The surface this minibinder covered on its target, an HPt domain-containing protein from Azonexus, was mostly helical. Leucines and a phenylalanine made a hydrophobic center, bordered by serines, asparagines, arginines and aspartates. Every structure and change in binding described here was predicted by computation, and none was measured.

Target sequence: MSNSIDNNNGGQVCNLDYLLVNLGRNRAAAVRLIHLFIDNHPQLVERLDRAAAESDIPALQDVVHDIRSSCVLFSAHQSVALARELEYVLYCHRQDGVGIDWLARSRALKESLNEVCGELARYLETSAD

Starting binder, 63 residues: NEAIRRRLAGLRYIRRVLQRWFRLFKRPVGGDRSPATRHTARQYRIDLAEIEAIEARFFRLLA

Co-folded model of the target and the binder:
């Protein structure tokens, strides 16, 4: 039985339903957007790592927002939730100086983002075939 | 009309994200206008135009 692969949206971390529905099921456009995201992914990771290591809160807020908005496109609900939590923690820190370990939260978000990228890459491989 | 407006809102969200990606890619670290950078920028402009065309089709359905 080799039917465990769903071409449409069976991934555990993301799916393409939102993107395809809103693009009028234009698969070519969706594929190009996936490629653009994958090409951007190393830059997002680098920005996240640097901002977290330098404790640059404004930069961290900026990249976390960019990660969240990108993950919404791919229905990556876990990554969106992690990003929203980190955004909230950073907001609270700026308001009253409450220290929350954003390094650990940033690593969790990065791992989640890497999983999204890997699943999208697998989608491209199976669609090309 | 409600379904069409929802589609337009989703398309506009996708367009804004793509526009943000375009700005991020052109961020001036290195500041270079290499052939690879110019090719990627052209691809972004093509994809933005395509999304705008889809938006226009849905907008006409509301009219």
């Amino acid at each position: 039985m080799s039917n465990s692969i769903d071409n449409n949206n069976g991934g555990q971390v993301c799916n393409l339903d939102y993107l395809l529905v809103n693009l009028g099921r234009n698969r070519a456009a969706a594929v190009r957007l996936i490629h653009l995201f994958i090409d951007n992914h190393p830059q997002l990771v680098e920005r996240l790592d640097r901002a977290a290591a330098e404790s640059d809160i404004p930069a961290l807020q900026d990249v976390v927002h960019d990660i969240r908005s990108s993950c919404v496109l791919f229905s990556a609900h876990q990554s969106v939730a992690l990003a929203r939590e980190l955004e909230y923690v950073l907001y609270c820190h700026r308001q009253d100086g409450v220290g929350i370990d954003w390094l650990a939260r940033s690593r969790a978000l990065k791992e989640s983002l890497n999983e999204v990228c890997g699943e999208l890459a697998r989608y491209l491989e199976t669609s090309a075939d | 009309n409600e379904a069409i407006r929802r589609r337009l809102a989703g398309l506009r969200y996708i367009r804004r994200v793509l526009q943000r990606w375009f700005r991020l890619f052109k961020r001036p670290v290195g500041g270079d206008r290499s052939p690879a950078t110019r090719h990627t920028a052209r691809q972004y402009r093509i994809d933005l135009a395509e999304i705008e065309a889809i938006e226009a089709r849905f907008f006409r359905l509301l009219a």

The binder's first helix laid Ile14, Val17 and Trp21 across the hydrophobic center, while its Arg20 formed salt bridges with target Asp62 and Asp66. From the second helix, Asp47 and Glu50 paired with target Arg32. Each candidate was made from the working design, meaning the best sequence up to that point.

The first candidate put tyrosine in place of Arg6 and tryptophan in place of Val17, and predicted affinity was lower. Valine had rested on target Ser69 and Leu73. The tryptophan also reached Leu33, Leu36, Phe37 and Ser70, while binder Trp21 lost its packing on Ser70 and Leu73. The two large rings may have competed for one site, though Tyr6, newly against target Tyr18, could share the blame.

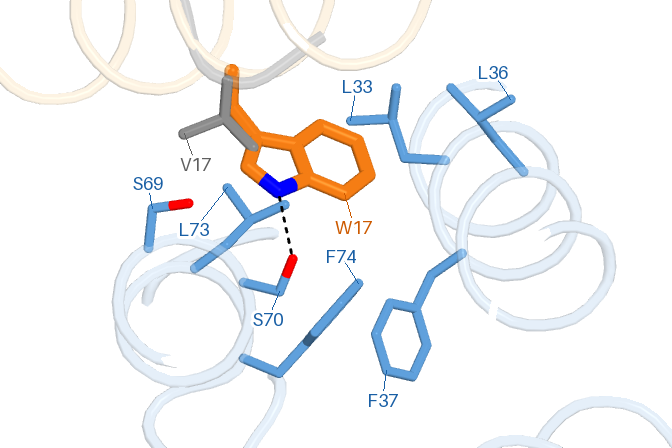
Tryptophan in place of Val17 near target Leu33, Phe37, Ser70 and Leu73, with the old side chain gray, the new one orange and target residues blue. In every panel, a dashed line is a polar contact in that particular model; the discussion ignores those that don't recur across predictions.

Isoleucine in place of Val17 was computed to be unfavorable. The residue kept target Ser69 but lost Leu73, and binder Tyr13 and Ile14 lost packing too. Even one extra carbon seemed enough to disturb how the first helix sat.

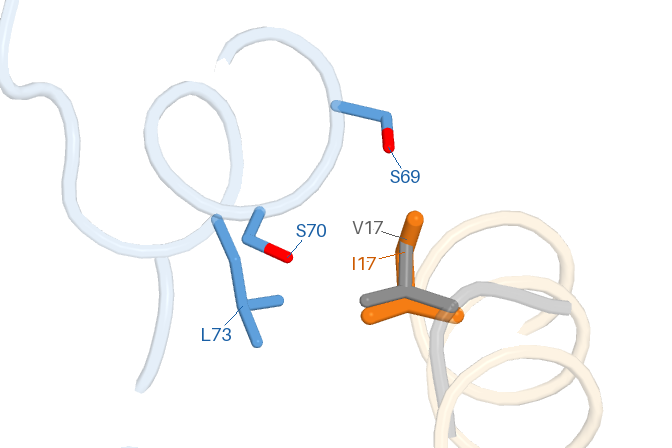
Isoleucine in place of Val17, beside target Ser69, Ser70 and Leu73.

Phenylalanine in place of Arg27 was predicted to be harmless, with no gain, and was not kept. Neither side chain made lasting contact with the target from this spot late in the first helix, so the ring probably had nothing to bury itself against.

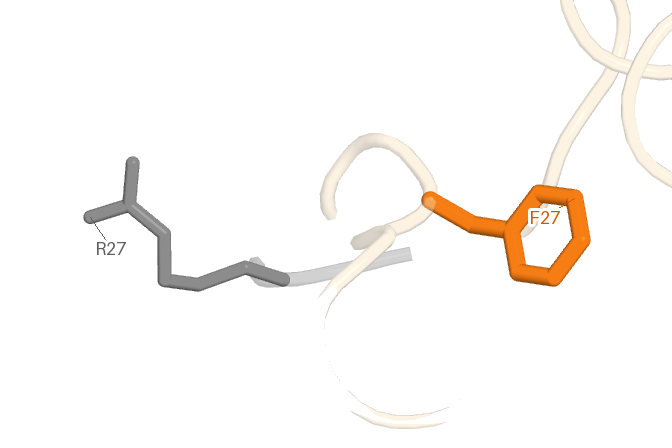
Phenylalanine in place of Arg27, with the old binder laid onto the new pose and no target residue near enough to draw.

With alanine in place of Arg7, predicted binding was weaker. The arginine, early in the first helix, had lain against target Val21, which alanine only grazed. Arginine's long stem can serve as a packing surface, and a methyl group was probably too short to replace it.

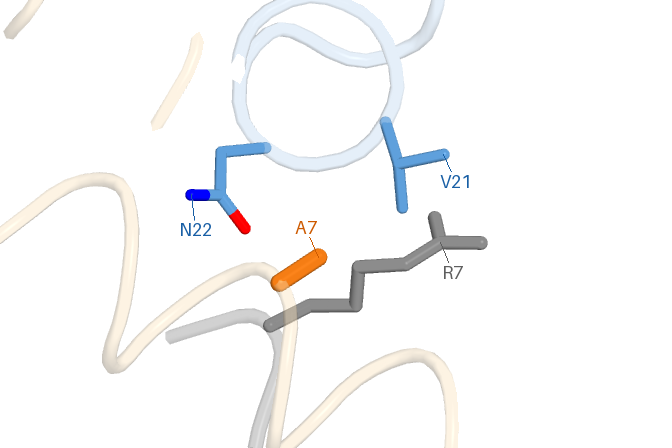
Alanine in place of Arg7, near target Val21 and Asn22.

Alanine in place of Leu11 gave far higher predicted affinity and entered the working design. Leucine had packed against target Asn22 and Leu23, whereas alanine just brushed Asn22. Binder Ile14 now reached Asn22, and Ile54 on the second helix reached Leu23. Removing bulk here may have let both helices settle more comfortably on the target.

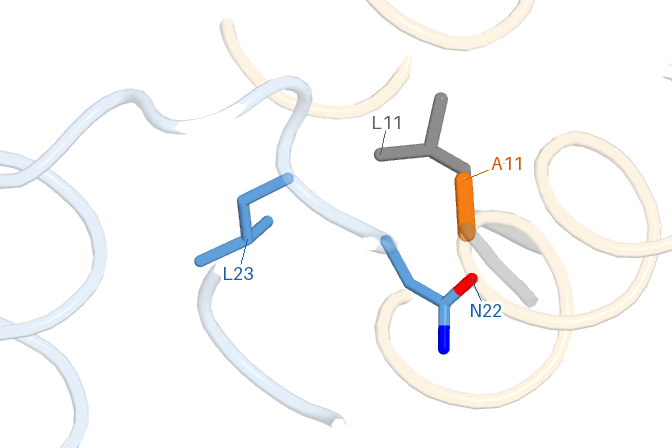
Alanine in place of Leu11, beside target Asn22 and Leu23.

Leucine in place of Ile14, together with glutamate in place of binder Gln43, was predicted to be severely damaging. Ile14 had nestled among target Tyr18, Leu19, Asn22, Leu23 and Leu73, while the glutamine had only skimmed target Arg32. The candidate could not be placed reliably on the target, so there were no new contacts to interpret or to separate the two edits.

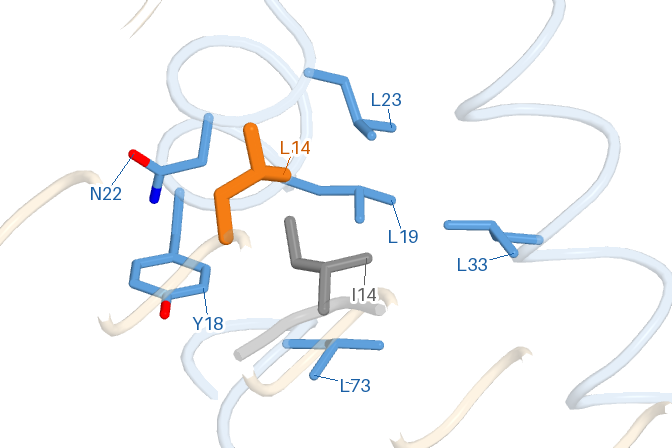
Leucine in place of Ile14, laid onto the earlier design's pose among target Tyr18, Leu19, Leu23 and Leu73.

Valine in place of Ile14 made predicted binding far weaker, again without a trustworthy pose. Valine keeps isoleucine's branching but is one carbon smaller. That so modest an edit cost so much suggested that this hydrophobic site needed isoleucine's full shape, which would also fit the result for the leucine candidate.

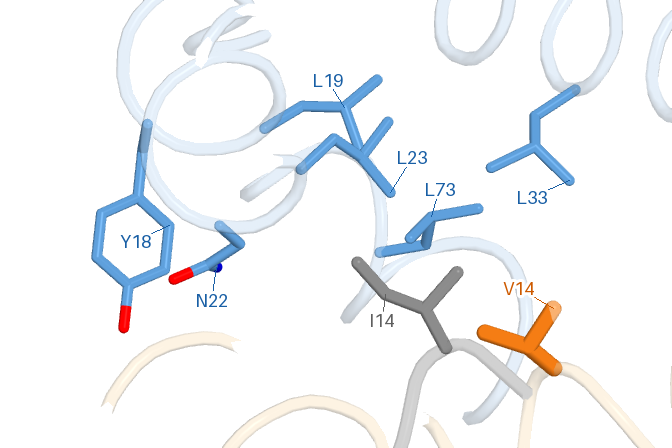
Valine in place of Ile14, among target Tyr18, Leu19, Leu23 and Leu73.

Methionine in place of Val17 was computed to be strongly unfavorable. It kept valine's contacts with target Ser69 and Leu73 and added Ser70, but binder Tyr13, Ile14 and Tyr44 each lost some packing. Like tryptophan and isoleucine, methionine is larger than valine, and the likeliest reading was that this position had no room to spare.

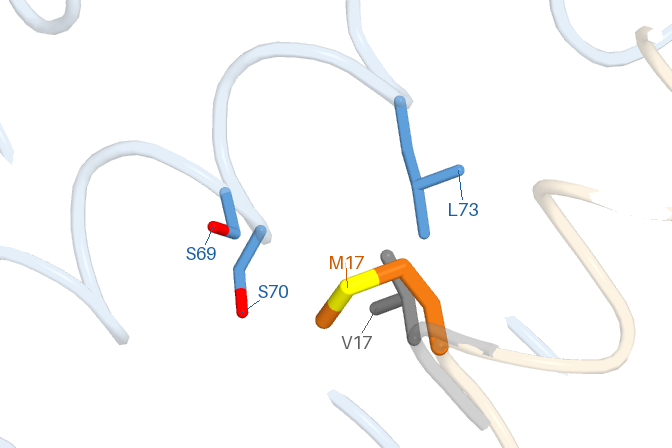
Methionine in place of Val17, beside target Ser69, Ser70 and Leu73.

With leucine in place of Asp47, predicted binding was far stronger, and the edit was carried forward. Aspartate had formed a salt bridge with target Arg32. Leucine instead packed against Ala29, Arg32 and Leu33, and binder Gln43 gained a hydrogen bond to Arg32. This part of the second helix apparently faced the edge of the hydrophobic center, where burying a nonpolar side chain was worth more than a charge pair.

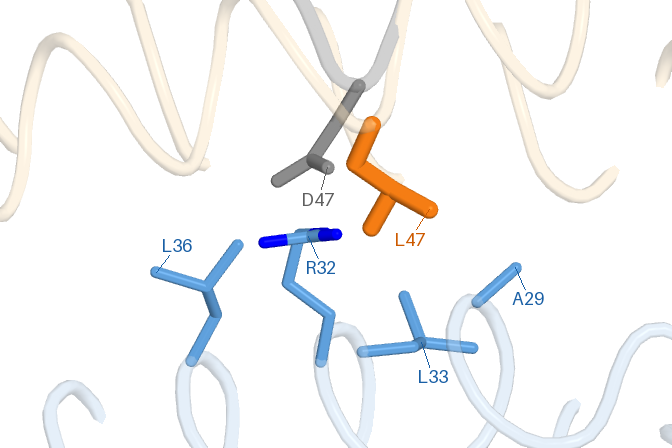
Leucine in place of Asp47, near target Ala29, Arg32, Leu33 and Leu36.

Glutamate in place of binder Gln43, this time alone, lowered predicted affinity. The glutamine had packed against target Arg32 and hydrogen-bonded to it. Glutamate's opposite charge might seem a natural match for arginine, yet it made no stable target contact, and binder Arg20 lost its salt bridge to target Asp62. Possibly the charged group was better off in water.

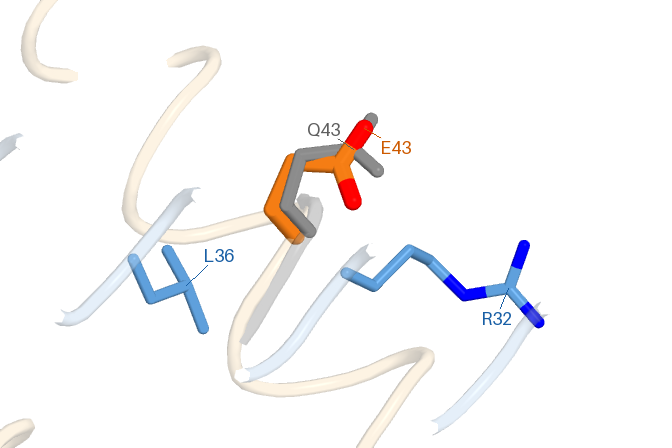
Glutamate in place of binder Gln43, near target Arg32 and Leu36.

Tyrosine in place of Phe58 left predicted affinity about the same and was not adopted. Late in the second helix, phenylalanine had leaned on target Asn22 and Gly24. Tyrosine instead hydrogen-bonded to the backbone of Val21 and Gly24, in what looked like an even trade of packing for polar contact.

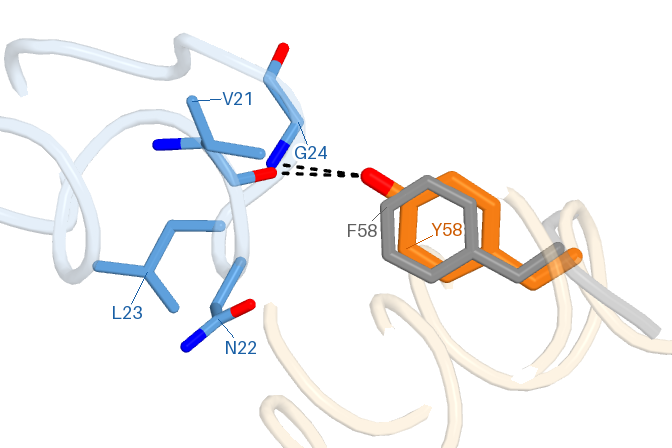
Tyrosine in place of Phe58, beside target Val21, Asn22, Leu23 and Gly24.

Phenylalanine in place of Tyr44 was predicted to be harmful. The ring still met target Leu36, but without the hydroxyl it could not hydrogen-bond to Asn40. That bond had also vanished at no cost in the Arg27 candidate, so other shifts may have mattered, including binder Trp21 parting from target Leu36 and binder Arg20 from target Asp62.

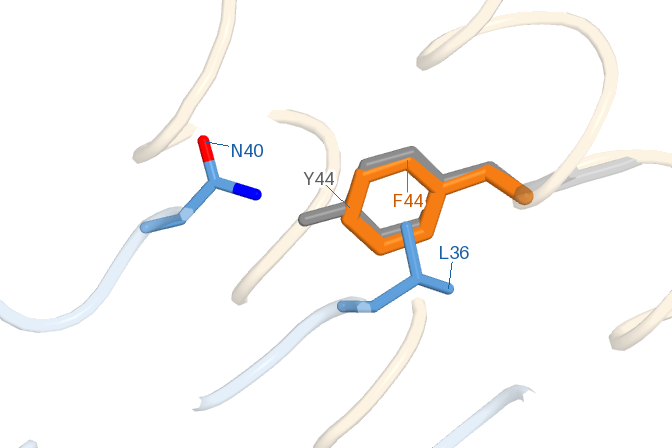
Phenylalanine in place of Tyr44, near target Leu36 and Asn40.

Leucine in place of Tyr13 was predicted to be tolerated, about level with the working design, which stayed as it was. Tyrosine had covered target Ser69, Val72 and Leu73 and hydrogen-bonded to the Ser69 backbone. Leucine retained only Leu73, suggesting that this hydrophobic contact was the useful part.

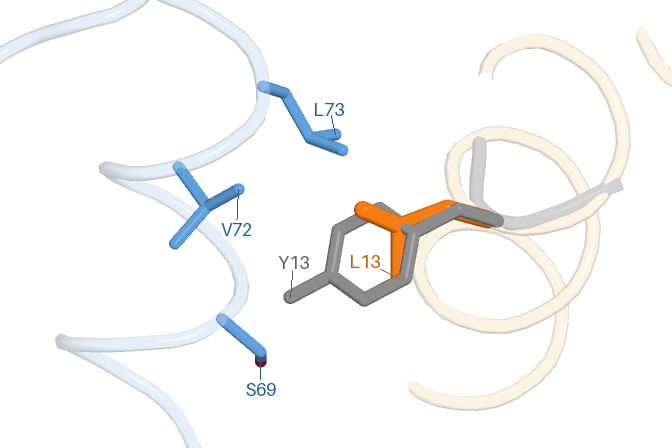
Leucine in place of Tyr13, beside target Ser69, Val72 and Leu73.

A candidate with glycine in place of both Tyr13 and binder Gln43 had weaker predicted binding. Gly13 scarcely reached target Leu73, and Gly43 gave up the hydrogen bond and packing with target Arg32. Glycine also tends to destabilize helices, so lost contacts and a looser backbone could both have contributed, from either position.

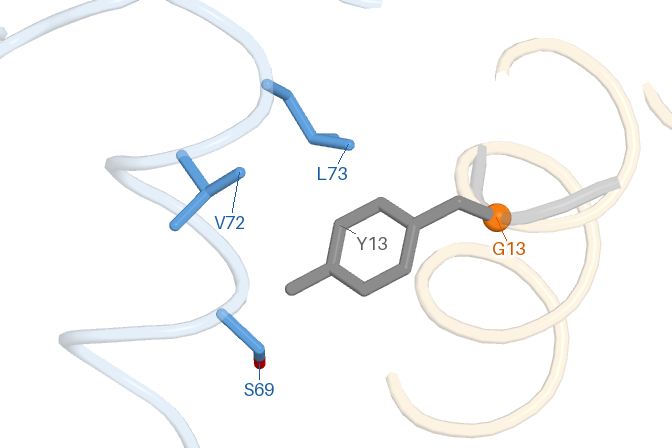
Glycine in place of Tyr13, near target Ser69, Val72 and Leu73.

Aspartate in place of Arg6 and methionine in place of Leu47 were together computed to be neutral, and neither was kept. Position 6 hardly touched target Asn22 with either charge. Methionine preserved leucine's contacts and extended to target Leu23 and Leu36, while binder Ile51 lost Leu23. Position 47 seemed to accept another hydrophobic shape, although the two edits could have offset each other.

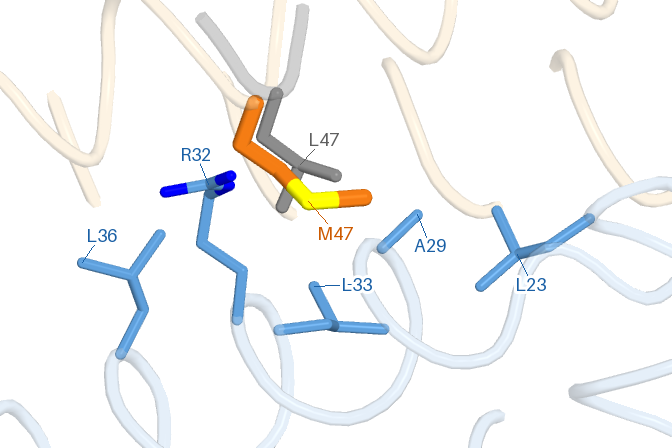
Methionine in place of Leu47, among target Leu23, Ala29, Arg32, Leu33 and Leu36.

With glutamine in place of Arg7, predicted binding was essentially unchanged, and the working design kept its arginine. Glutamine still packed against target Val21 and added a hydrogen bond to its backbone. Set beside the alanine result, this implied that reach mattered more here than positive charge.

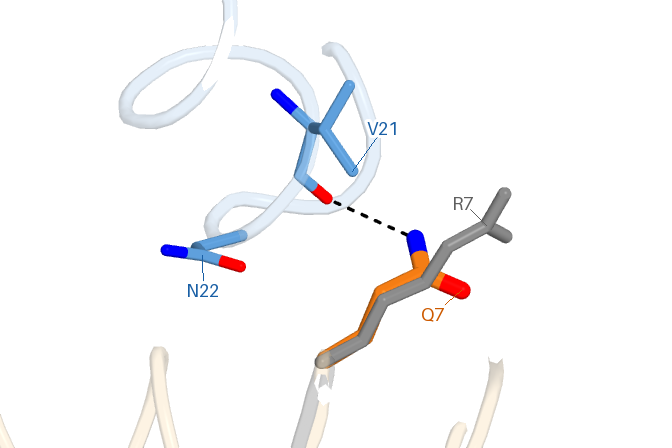
Glutamine in place of Arg7, near target Val21 and Asn22.

Valine in place of Leu18, paired with arginine in place of Pro28, was predicted to be advantageous, and both joined the working design. Leu18 had by then been only in glancing contact with target Leu33 and Leu36, whereas valine packed against Leu33. Arg28 reached the target's Gln43, where proline had made no steady contact, and removing a proline may also have steadied the first helix. Neither edit was tried alone, so the credit belonged to the pair.

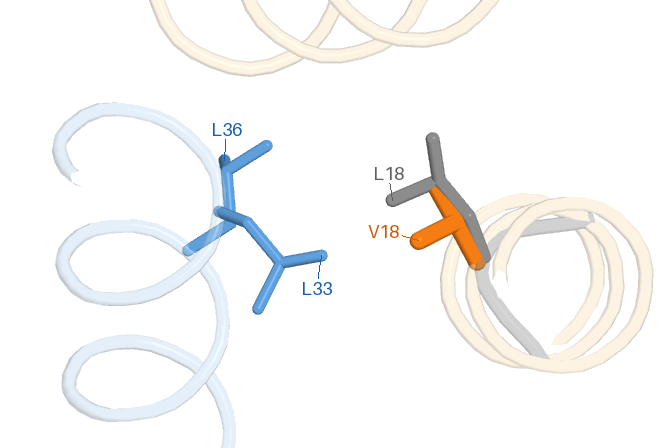
Valine in place of Leu18, beside target Leu33 and Leu36.

Arginine in place of Gly10 made little difference to predicted affinity and was left out. Glycine had lain just within reach of target Tyr18 and Asn22. Arginine packed against Asn22, but binder Ile14 lost both of those target residues and Val18 lost target Leu33, so gains and losses may have cancelled.

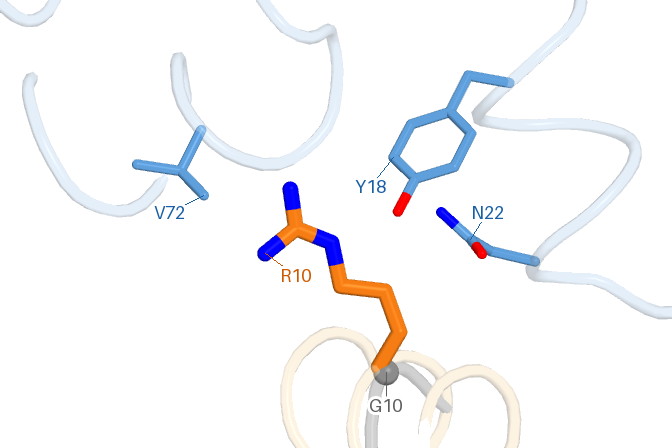
Arginine in place of Gly10, near target Tyr18, Asn22 and Val72.

The best design overall carried alanine in place of Leu11, valine in place of Leu18, arginine in place of Pro28 and leucine in place of Asp47. Its predicted binding was far stronger than that of the starting binder, and its interface was modelled with confidence.

Final sequence: NEAIRRRLAGARYIRRVVQRWFRLFKRRVGGDRSPATRHTARQYRILLAEIEAIEARFFRLLA

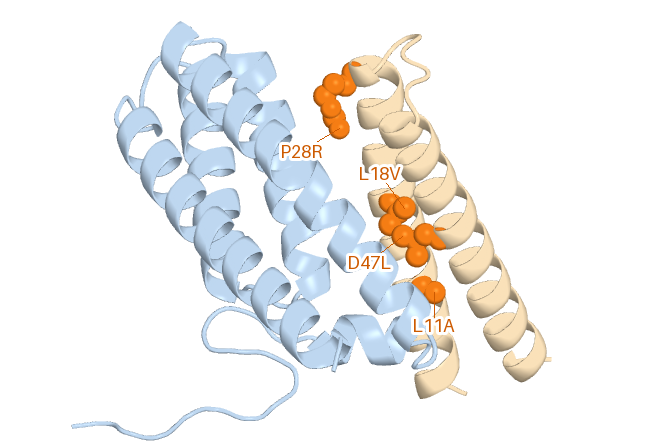
The whole final complex, with the target pale blue, the binder pale orange and the side chains that differ from the start as orange spheres.

Against this target, the predictions favored a closely fitted hydrophobic face on the binder's first helix. That meant isoleucine at 14 against target Leu23 and Leu73, nothing larger than valine at 17, and a small alanine at 11. Binder Trp21 lay across the hydrophobic center and Arg20 paired with the target's aspartates, though neither was varied. Position 13 did equally well with tyrosine or leucine on target Leu73, and position 7 with arginine or glutamine reaching target Val21. Val18 and Arg28 were favored as a pair.

On the second helix, the predictions favored a nonpolar side chain at 47, leucine or perhaps methionine, against target Ala29, Arg32 and Leu33. They also preferred glutamine over glutamate at 43 and tyrosine over phenylalanine at 44, while either ring served at 58. They argued against reshaping Ile14, adding bulk at 11 or 17, cutting position 7 back to alanine, stripping 13 and 43 together to glycine, and placing an acid at 43 or 47 simply because the target's Arg32 was nearby.